The surface covered by this nanobody combined helices, strands and a loop near the C-terminus of its target, a dinitrogenase iron-molybdenum cofactor biosynthesis domain-containing protein from Bacillota.

Target sequence: MIKVAFCSEDMQHVDAHFALSSNIVIYEFLPASFHRVKTKSFKSQTGQETETINERRLAERIEAIQDCDILYCSQIGSPAAARLINHNIFPMQTKENLLIEEAACRLQRMFHKNPPHWLENKFQRGGA

Starting nanobody sequence: EVQVVESGGGLVQPGGSLRLSCAASGFTFGERMYSIGWYRQAPGNQHERVAIILSIGVTAYPDSVKGRFTISRDNAKNTGYLQMNSLKSEDTAVYYCATFVMDDGFNGESYWGQGTQVTVSS

Folding the sequences together gives this model.
């Protein structure tokens, strides 16, 4: 199976910056279906911006998605993207206010038609 | 339609170098930026990512090749490169180039070449 994390403020759209998102919604993809399996919510910023606070904010989000294969967001900075790739989590972005369910449908079609090389084995086992 | 063709494979002695190329075609001006990944597969093994460069310029390598392999791209030529130095026998594999869209302007398809054989043998 494949797991995809969606960064969302309203839990319906992919509309949040990875490091600042209020919610991360996790979907599980099987060969013929997908469904929401988990939502992780994060507290609002206290109004202080330091390197240490920004690092902790990023680290907690990465920990929450450490078992995911893809992160889908509206924005991600280069340092965060580097950390995700080093954890084998592929970052994707949308510039449109894309519905999570529509994004999931598009990913499902990609997974069936010509899956990325690094995902091939996950459907072979996920079919059980 | 985007097509991807790998080249630059061949036979090389241990300690040698090769430069692989990944030529993409079927683009038009204004298309989305692509991420480029290099993957390898030896017989009986799973595919292993050996390098990736994201559209935003971020690169990553696994420990098995870090310091020896360097990924780069030339956007004007729609070409990615993998410079492989200090090659070892365990680097013997078919090497594949894959491209991925980082935004949702595509239908979510990835593109692969047919691969290029790299053989490291004395």

All structures and changes in binding described here were computed, and none was checked by experiment. Residues are numbered sequentially along each chain, not by an antibody scheme.

## Candidate 1: p.Phe106Leu

Against the target, the p.Phe106Leu variant was predicted to perform better than the starting design. In CDR3, Phe106 had made no stable contact, whereas leucine nestled against target Tyr72, Leu98 and Arg106. The pose shifted, and binder Ser35 and Tyr39 gained hydrogen bonds to target His117, while binder Tyr39 left target Trp118. The smaller hydrophobic side chain may have fitted where the ring could not. The swap was kept.

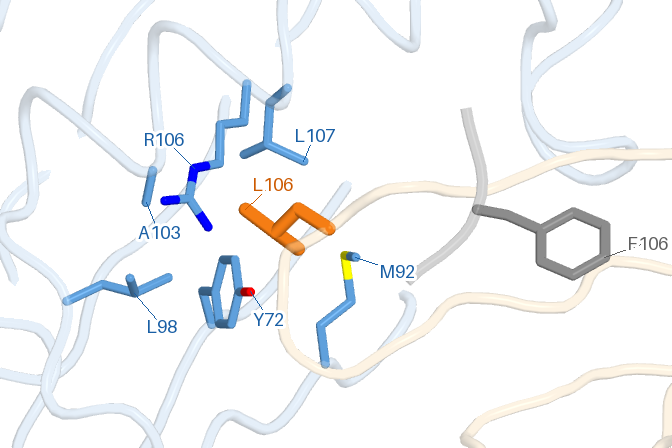
The p.Phe106Leu swap, with the old binder laid onto the new pose, showing the old side chain in gray, the new in orange and target residues including Tyr72, Leu98 and Arg106 in blue. In every panel, a dashed line is a polar contact in that particular model; only those that persist from model to model count as bonds in the text.

## Candidate 2: p.Ala98Thr

Put simply, p.Ala98Thr made the modelled binder stick less tightly than the best design so far. Ala98 in CDR3 had rested against target His117; threonine held that contact and added a hydrogen bond to it. The contacts did not explain the decline, and alanine stayed.

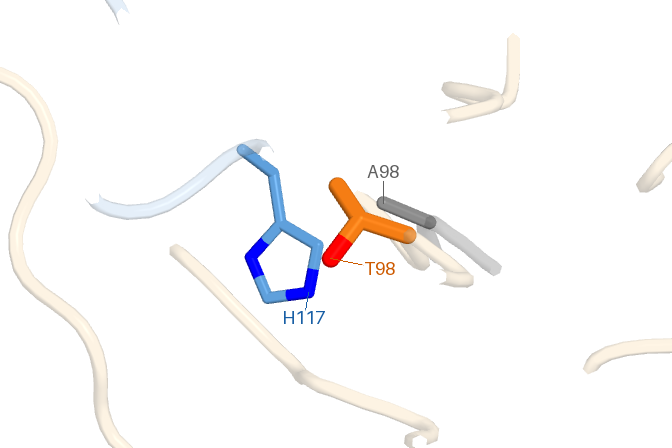
The p.Ala98Thr swap beside target His117.

## Candidate 3: p.Val58Tyr

Following p.Val58Tyr, the binder was expected to bind less tightly. Val58 in CDR2 had lain against the target's helical Ser78, Ala81 and Ala82. Tyrosine gave up Ser78, reaching target Ile85 and hydrogen-bonding to target Asn86. A compact side chain perhaps suited this patch of small residues better, and valine was retained.

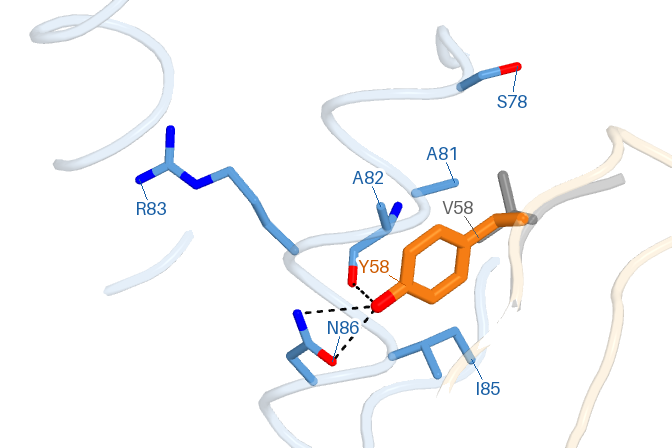
The p.Val58Tyr swap with target Ser78, Ala81, Ala82, Ile85 and Asn86.

## Candidate 4: p.Ile36Leu

The prediction for p.Ile36Leu was better binding than the best design so far. Both isoleucine and leucine at this CDR1 position only grazed target His117, so the contacts offered no explanation. The swap was carried forward.

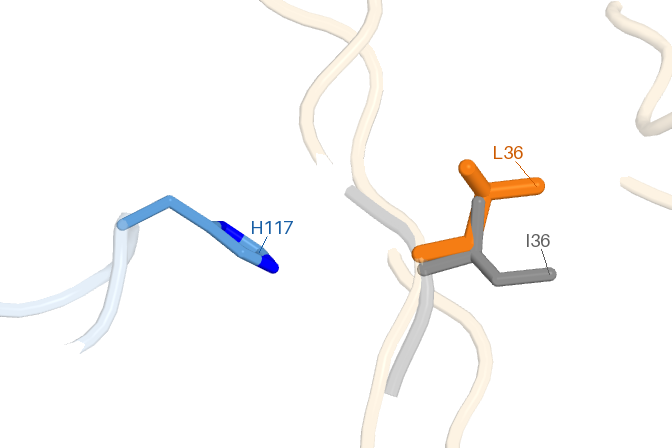
The p.Ile36Leu swap near target His117.

## Candidate 5: p.Phe100Val

The p.Phe100Val variant performed far worse against the target in the predictions than the best design so far. Phe100 in CDR3 had spanned target Met110 and Pro116; valine touched Pro116 and Trp118 but missed Met110. Binder Leu106 also came away from target Tyr72. The ring's reach across this hydrophobic patch probably mattered, and the swap was dropped.

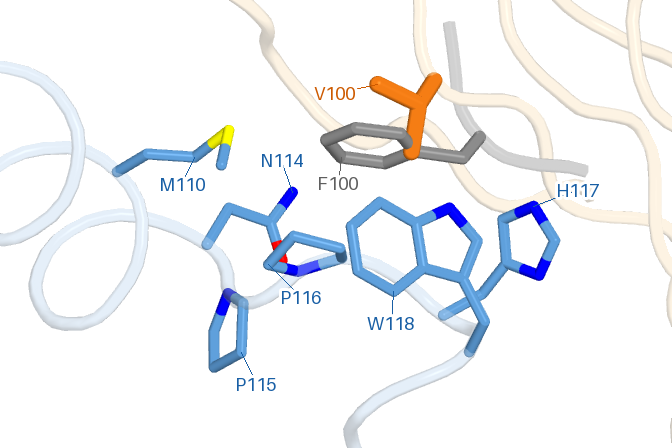
The p.Phe100Val swap with target Met110, Pro116 and Trp118.

## Candidate 6: p.Gly105Asp/p.Ser110Thr

Together, p.Gly105Asp/p.Ser110Thr made the binder stick more tightly in the model. In CDR3, Gly105 had only brushed target Arg106. Aspartate formed a salt bridge with it and a backbone hydrogen bond to target Arg109, although it sat near the like charge of target Glu96. Binder Thr110 repeated serine's contacts, including hydrogen bonds to the backbone of target Pro115 and His117. The salt bridge was a plausible contributor, but neither swap was tested alone. Both were kept.

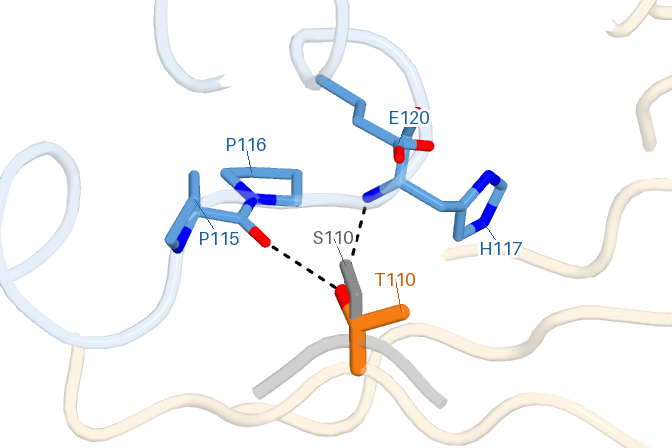
The p.Ser110Thr swap with target Pro115, Pro116, His117 and Glu120.

## Candidate 7: p.Ser35Thr

After p.Ser35Thr, predicted binding was far weaker. Ser35 in CDR1 had hydrogen-bonded to target His117 and Trp118. Threonine made a backbone hydrogen bond to His117 and merely leaned on Trp118, while neighbouring binder Tyr34 lost its hold on target Pro91 and Met92. The extra methyl group may have crowded a close-fitting site. Serine stayed.

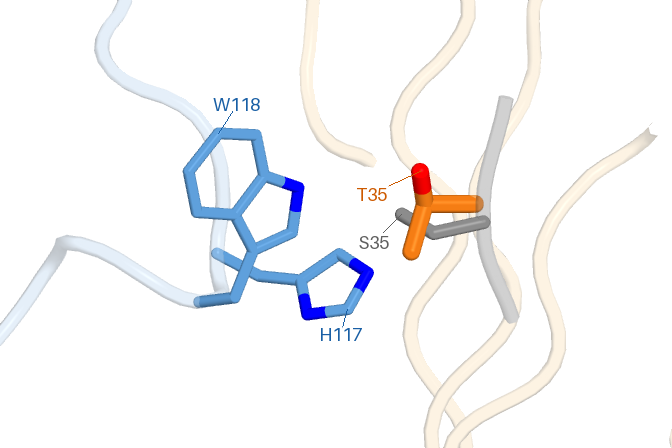
The p.Ser35Thr swap beside target His117 and Trp118.

## Candidate 8: p.Phe100Ser

By the computed assessment, p.Phe100Ser made the nanobody bind worse. Serine preserved the contact with target Pro116 and hydrogen-bonded to the backbone of target His117, but lost target Met110. Binder Tyr34 also left target Pro91 and Met92. Binder Met102 moved onto target Met110 and Pro116, possibly making up for part of the missing ring. Phenylalanine was retained.

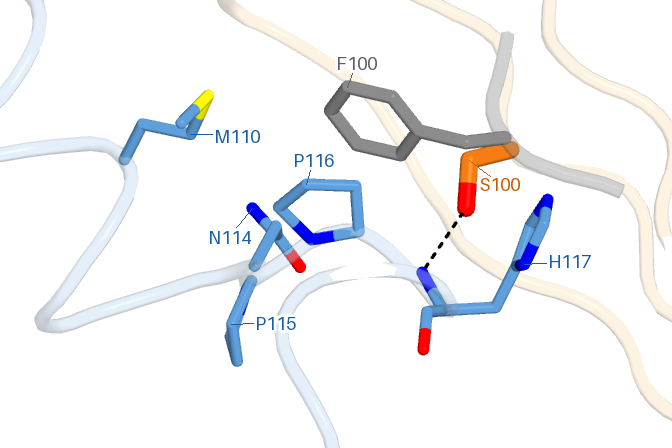
The p.Phe100Ser swap with target Met110, Pro116 and His117.

## Candidate 9: p.Thr110Asn

Against the target, the p.Thr110Asn variant was predicted to outperform the best design so far. Asparagine maintained threonine's hydrogen bonds to the backbone of target Pro115 and His117 and its packing against His117, and added contact with Pro116. Elsewhere, binder Asp104 gained a backbone hydrogen bond to target Arg106, and binder Leu106 reached target Met92. The longer polar side chain may have seated CDR3 better against the target loop. The swap was kept.

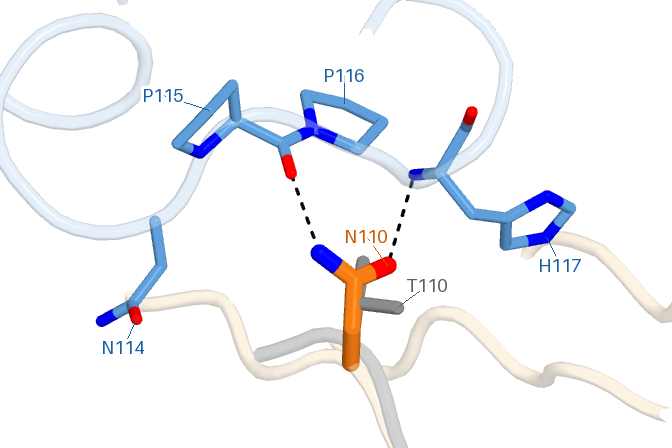
The p.Thr110Asn swap with target Asn114, Pro115, Pro116 and His117.

## Candidate 10: p.Asn107Asp

In short, p.Asn107Asp made the modelled binder stick far less tightly. Asn107 in CDR3 had hydrogen-bonded to target Arg109, but aspartate only skimmed target Lys113. The pose changed, and binder Tyr34 lost contacts with target Pro91, Met92 and Trp118. Although an acid might seem suited to an arginine, another negative charge near binder Asp104 and Asp105 may have unsettled the loop. Asparagine stayed.

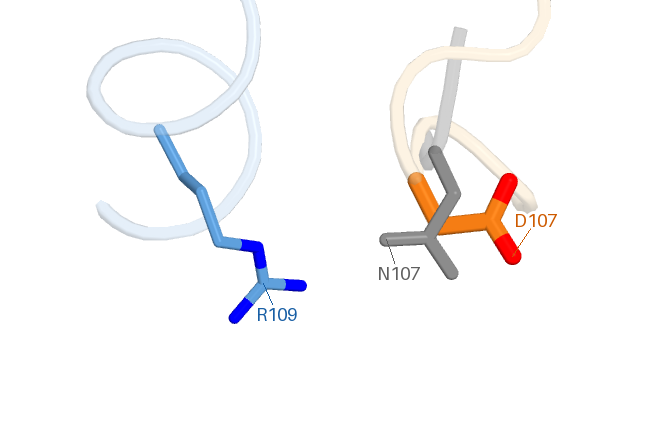
The p.Asn107Asp swap with target Arg109.

## Candidate 11: p.Glu109Gln/p.Asn110Leu

Following p.Glu109Gln/p.Asn110Leu, the binder was expected to bind far less tightly. In CDR3, Glu109 had scarcely met target Asn114, while Asn110 had hydrogen-bonded to the target loop's backbone. The variant could not be placed reliably, so its contacts were unknown. Leucine's side chain cannot form such bonds, but this candidate alone could not separate the swaps. Neither was kept.

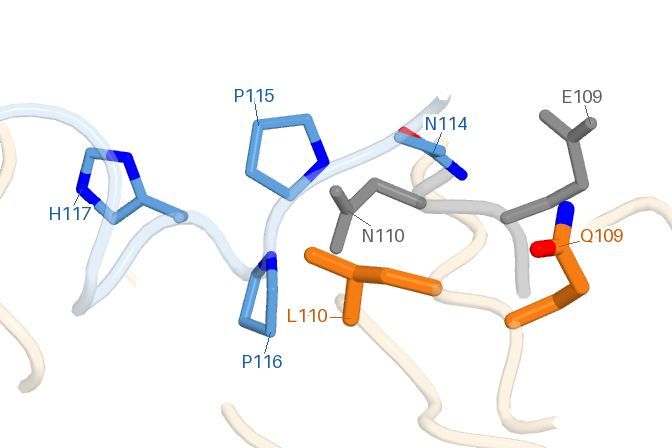
The p.Glu109Gln/p.Asn110Leu swaps with target Asn114, Pro115, Pro116 and His117.

## Candidate 12: p.Tyr34Glu/p.Asn110Asp

The prediction for p.Tyr34Glu/p.Asn110Asp was far worse binding. Tyr34 in CDR1 had hydrogen-bonded to the backbone of target Pro91 and lain against Pro91, Met92 and Trp118; glutamate made only glancing contact with target Phe90. Binder Asp110 stayed against target Pro116 and His117 and gained a backbone hydrogen bond to Asn114, but lost the bond to Pro115. Either the missing ring or the added charges could have been responsible, and both swaps were dropped.

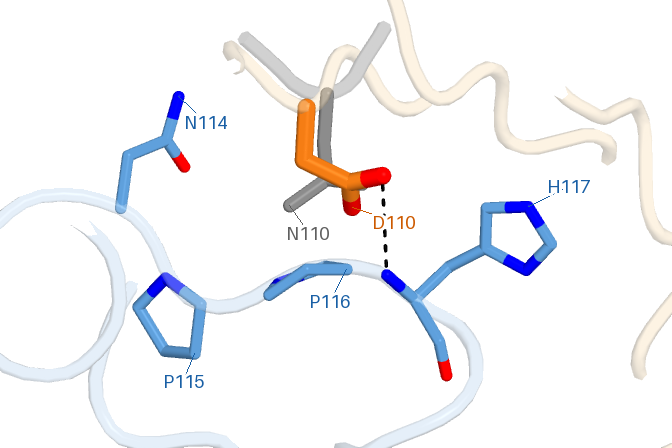
The p.Asn110Asp swap with target Asn114, Pro115, Pro116 and His117.

## Candidate 13: p.Asn110Tyr

The p.Asn110Tyr variant was computed to perform far worse against the target than the best design so far. Tyrosine touched target Pro116 but lost asparagine's hydrogen bonds to the loop backbone. The binder shifted, and its Ser35 no longer bonded to target His117 or Trp118. The ring was probably too bulky for this site, and the swap was set aside.

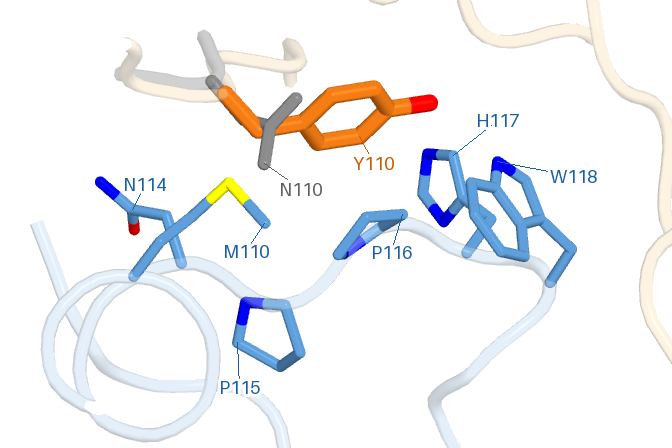
The p.Asn110Tyr swap, with the old binder laid onto the new pose, near target Pro115, Pro116, His117 and Trp118.

## Candidate 14: p.Asn110Leu

Put simply, p.Asn110Leu alone was predicted to make the binder stick far less tightly. No dependable pose emerged to compare with asparagine's bonds to target Pro115 and His117. Leucine was thus enough to cause a large drop without p.Glu109Gln, consistent with a need for a compact hydrogen-bonding side chain here. Asparagine was retained.

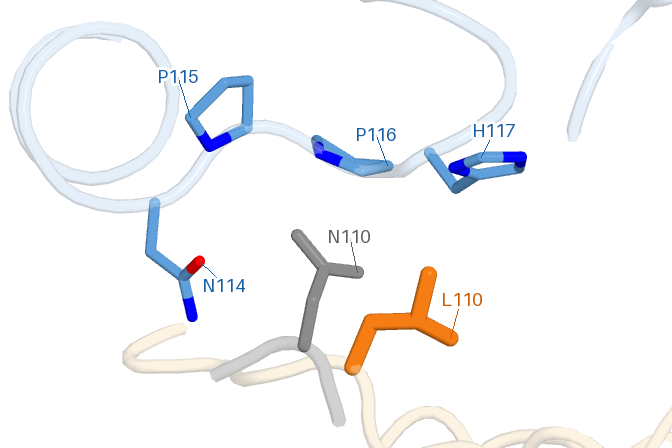
The p.Asn110Leu swap with target Asn114, Pro115, Pro116 and His117.

## Candidate 15: p.Glu109Arg

After p.Glu109Arg, the binder was expected to bind about as tightly as the best design so far. Arginine, like glutamate, only brushed target Asn114, which probably explained why reversing the charge mattered so little. Glutamate stayed.

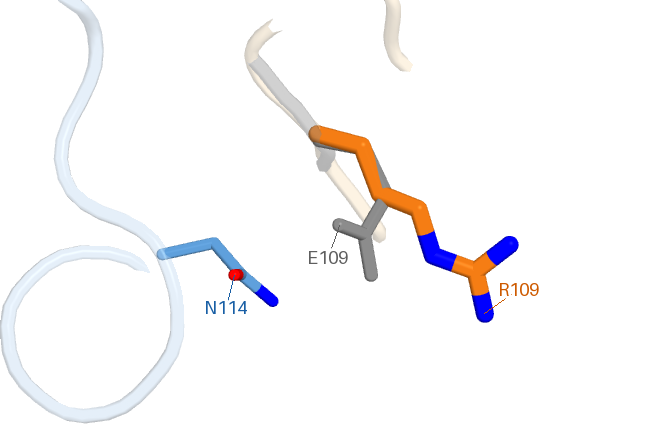
The p.Glu109Arg swap near target Asn114.

## Candidate 16: p.Met102Gly

In the computed ranking, p.Met102Gly made the nanobody bind far worse. Met102 in CDR3 had rested on target Met92, whereas glycine made no lasting contact. Binder Tyr34, Arg49 and Ala60 also lost contacts with target Trp118, Asn88 and Asn86, respectively. Removing the side chain probably cost hydrophobic packing and may have loosened CDR3. The swap was dropped.

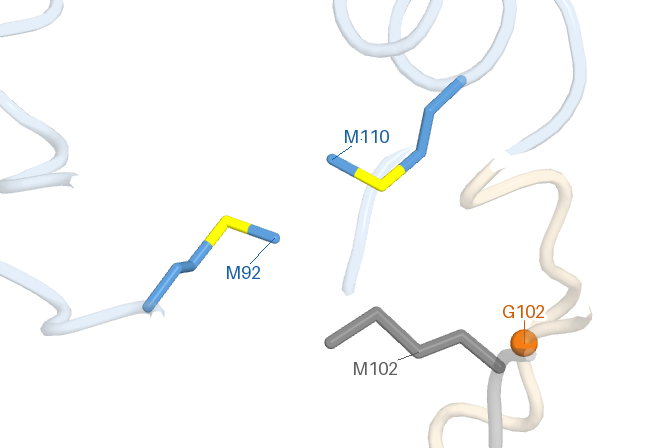
The p.Met102Gly swap with target Met92 and Met110.

## The resulting design

Candidate 9 was the best overall, with predicted binding far better than that of the start. It differed from the starting sequence by p.Ile36Leu/p.Gly105Asp/p.Phe106Leu/p.Ser110Asn.

Final nanobody sequence: EVQVVESGGGLVQPGGSLRLSCAASGFTFGERMYSLGWYRQAPGNQHERVAIILSIGVTAYPDSVKGRFTISRDNAKNTGYLQMNSLKSEDTAVYYCATFVMDDDLNGENYWGQGTQVTVSS

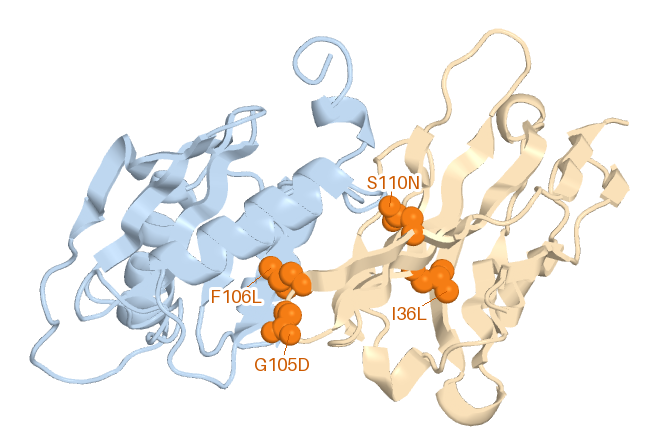
The whole final complex, with the target in pale blue, the binder in pale orange and side chains that differ from the start as orange spheres.

## What the predictions favored

At the target's Pro115 to Trp118 loop, the predictions favored compact polar binder residues: Asn110 bonding to the backbone, and Ser35 to His117 and Trp118. Nearby they favored hydrophobic packing, with binder Phe100 on target Met110 and Pro116, and binder Met102 and Leu106 on target Met92. Binder Val58 suited the small helical residues, neutral Asn107 suited target Arg109, and binder Leu36 and Ala98 were preferred for unclear reasons. Binder Tyr34 on target Pro91 and binder Asp105 against target Arg106 also belonged to the favored interface, though each was changed only in a paired swap.

Binder position 109 tolerated a charge reversal. The predictions argued against leucine or tyrosine at binder position 110, threonine at 35 or 98, tyrosine at 58, aspartate at 107, and small side chains at 100 or 102. An added hydrogen bond was not enough to make a swap favorable, especially when existing packing was lost.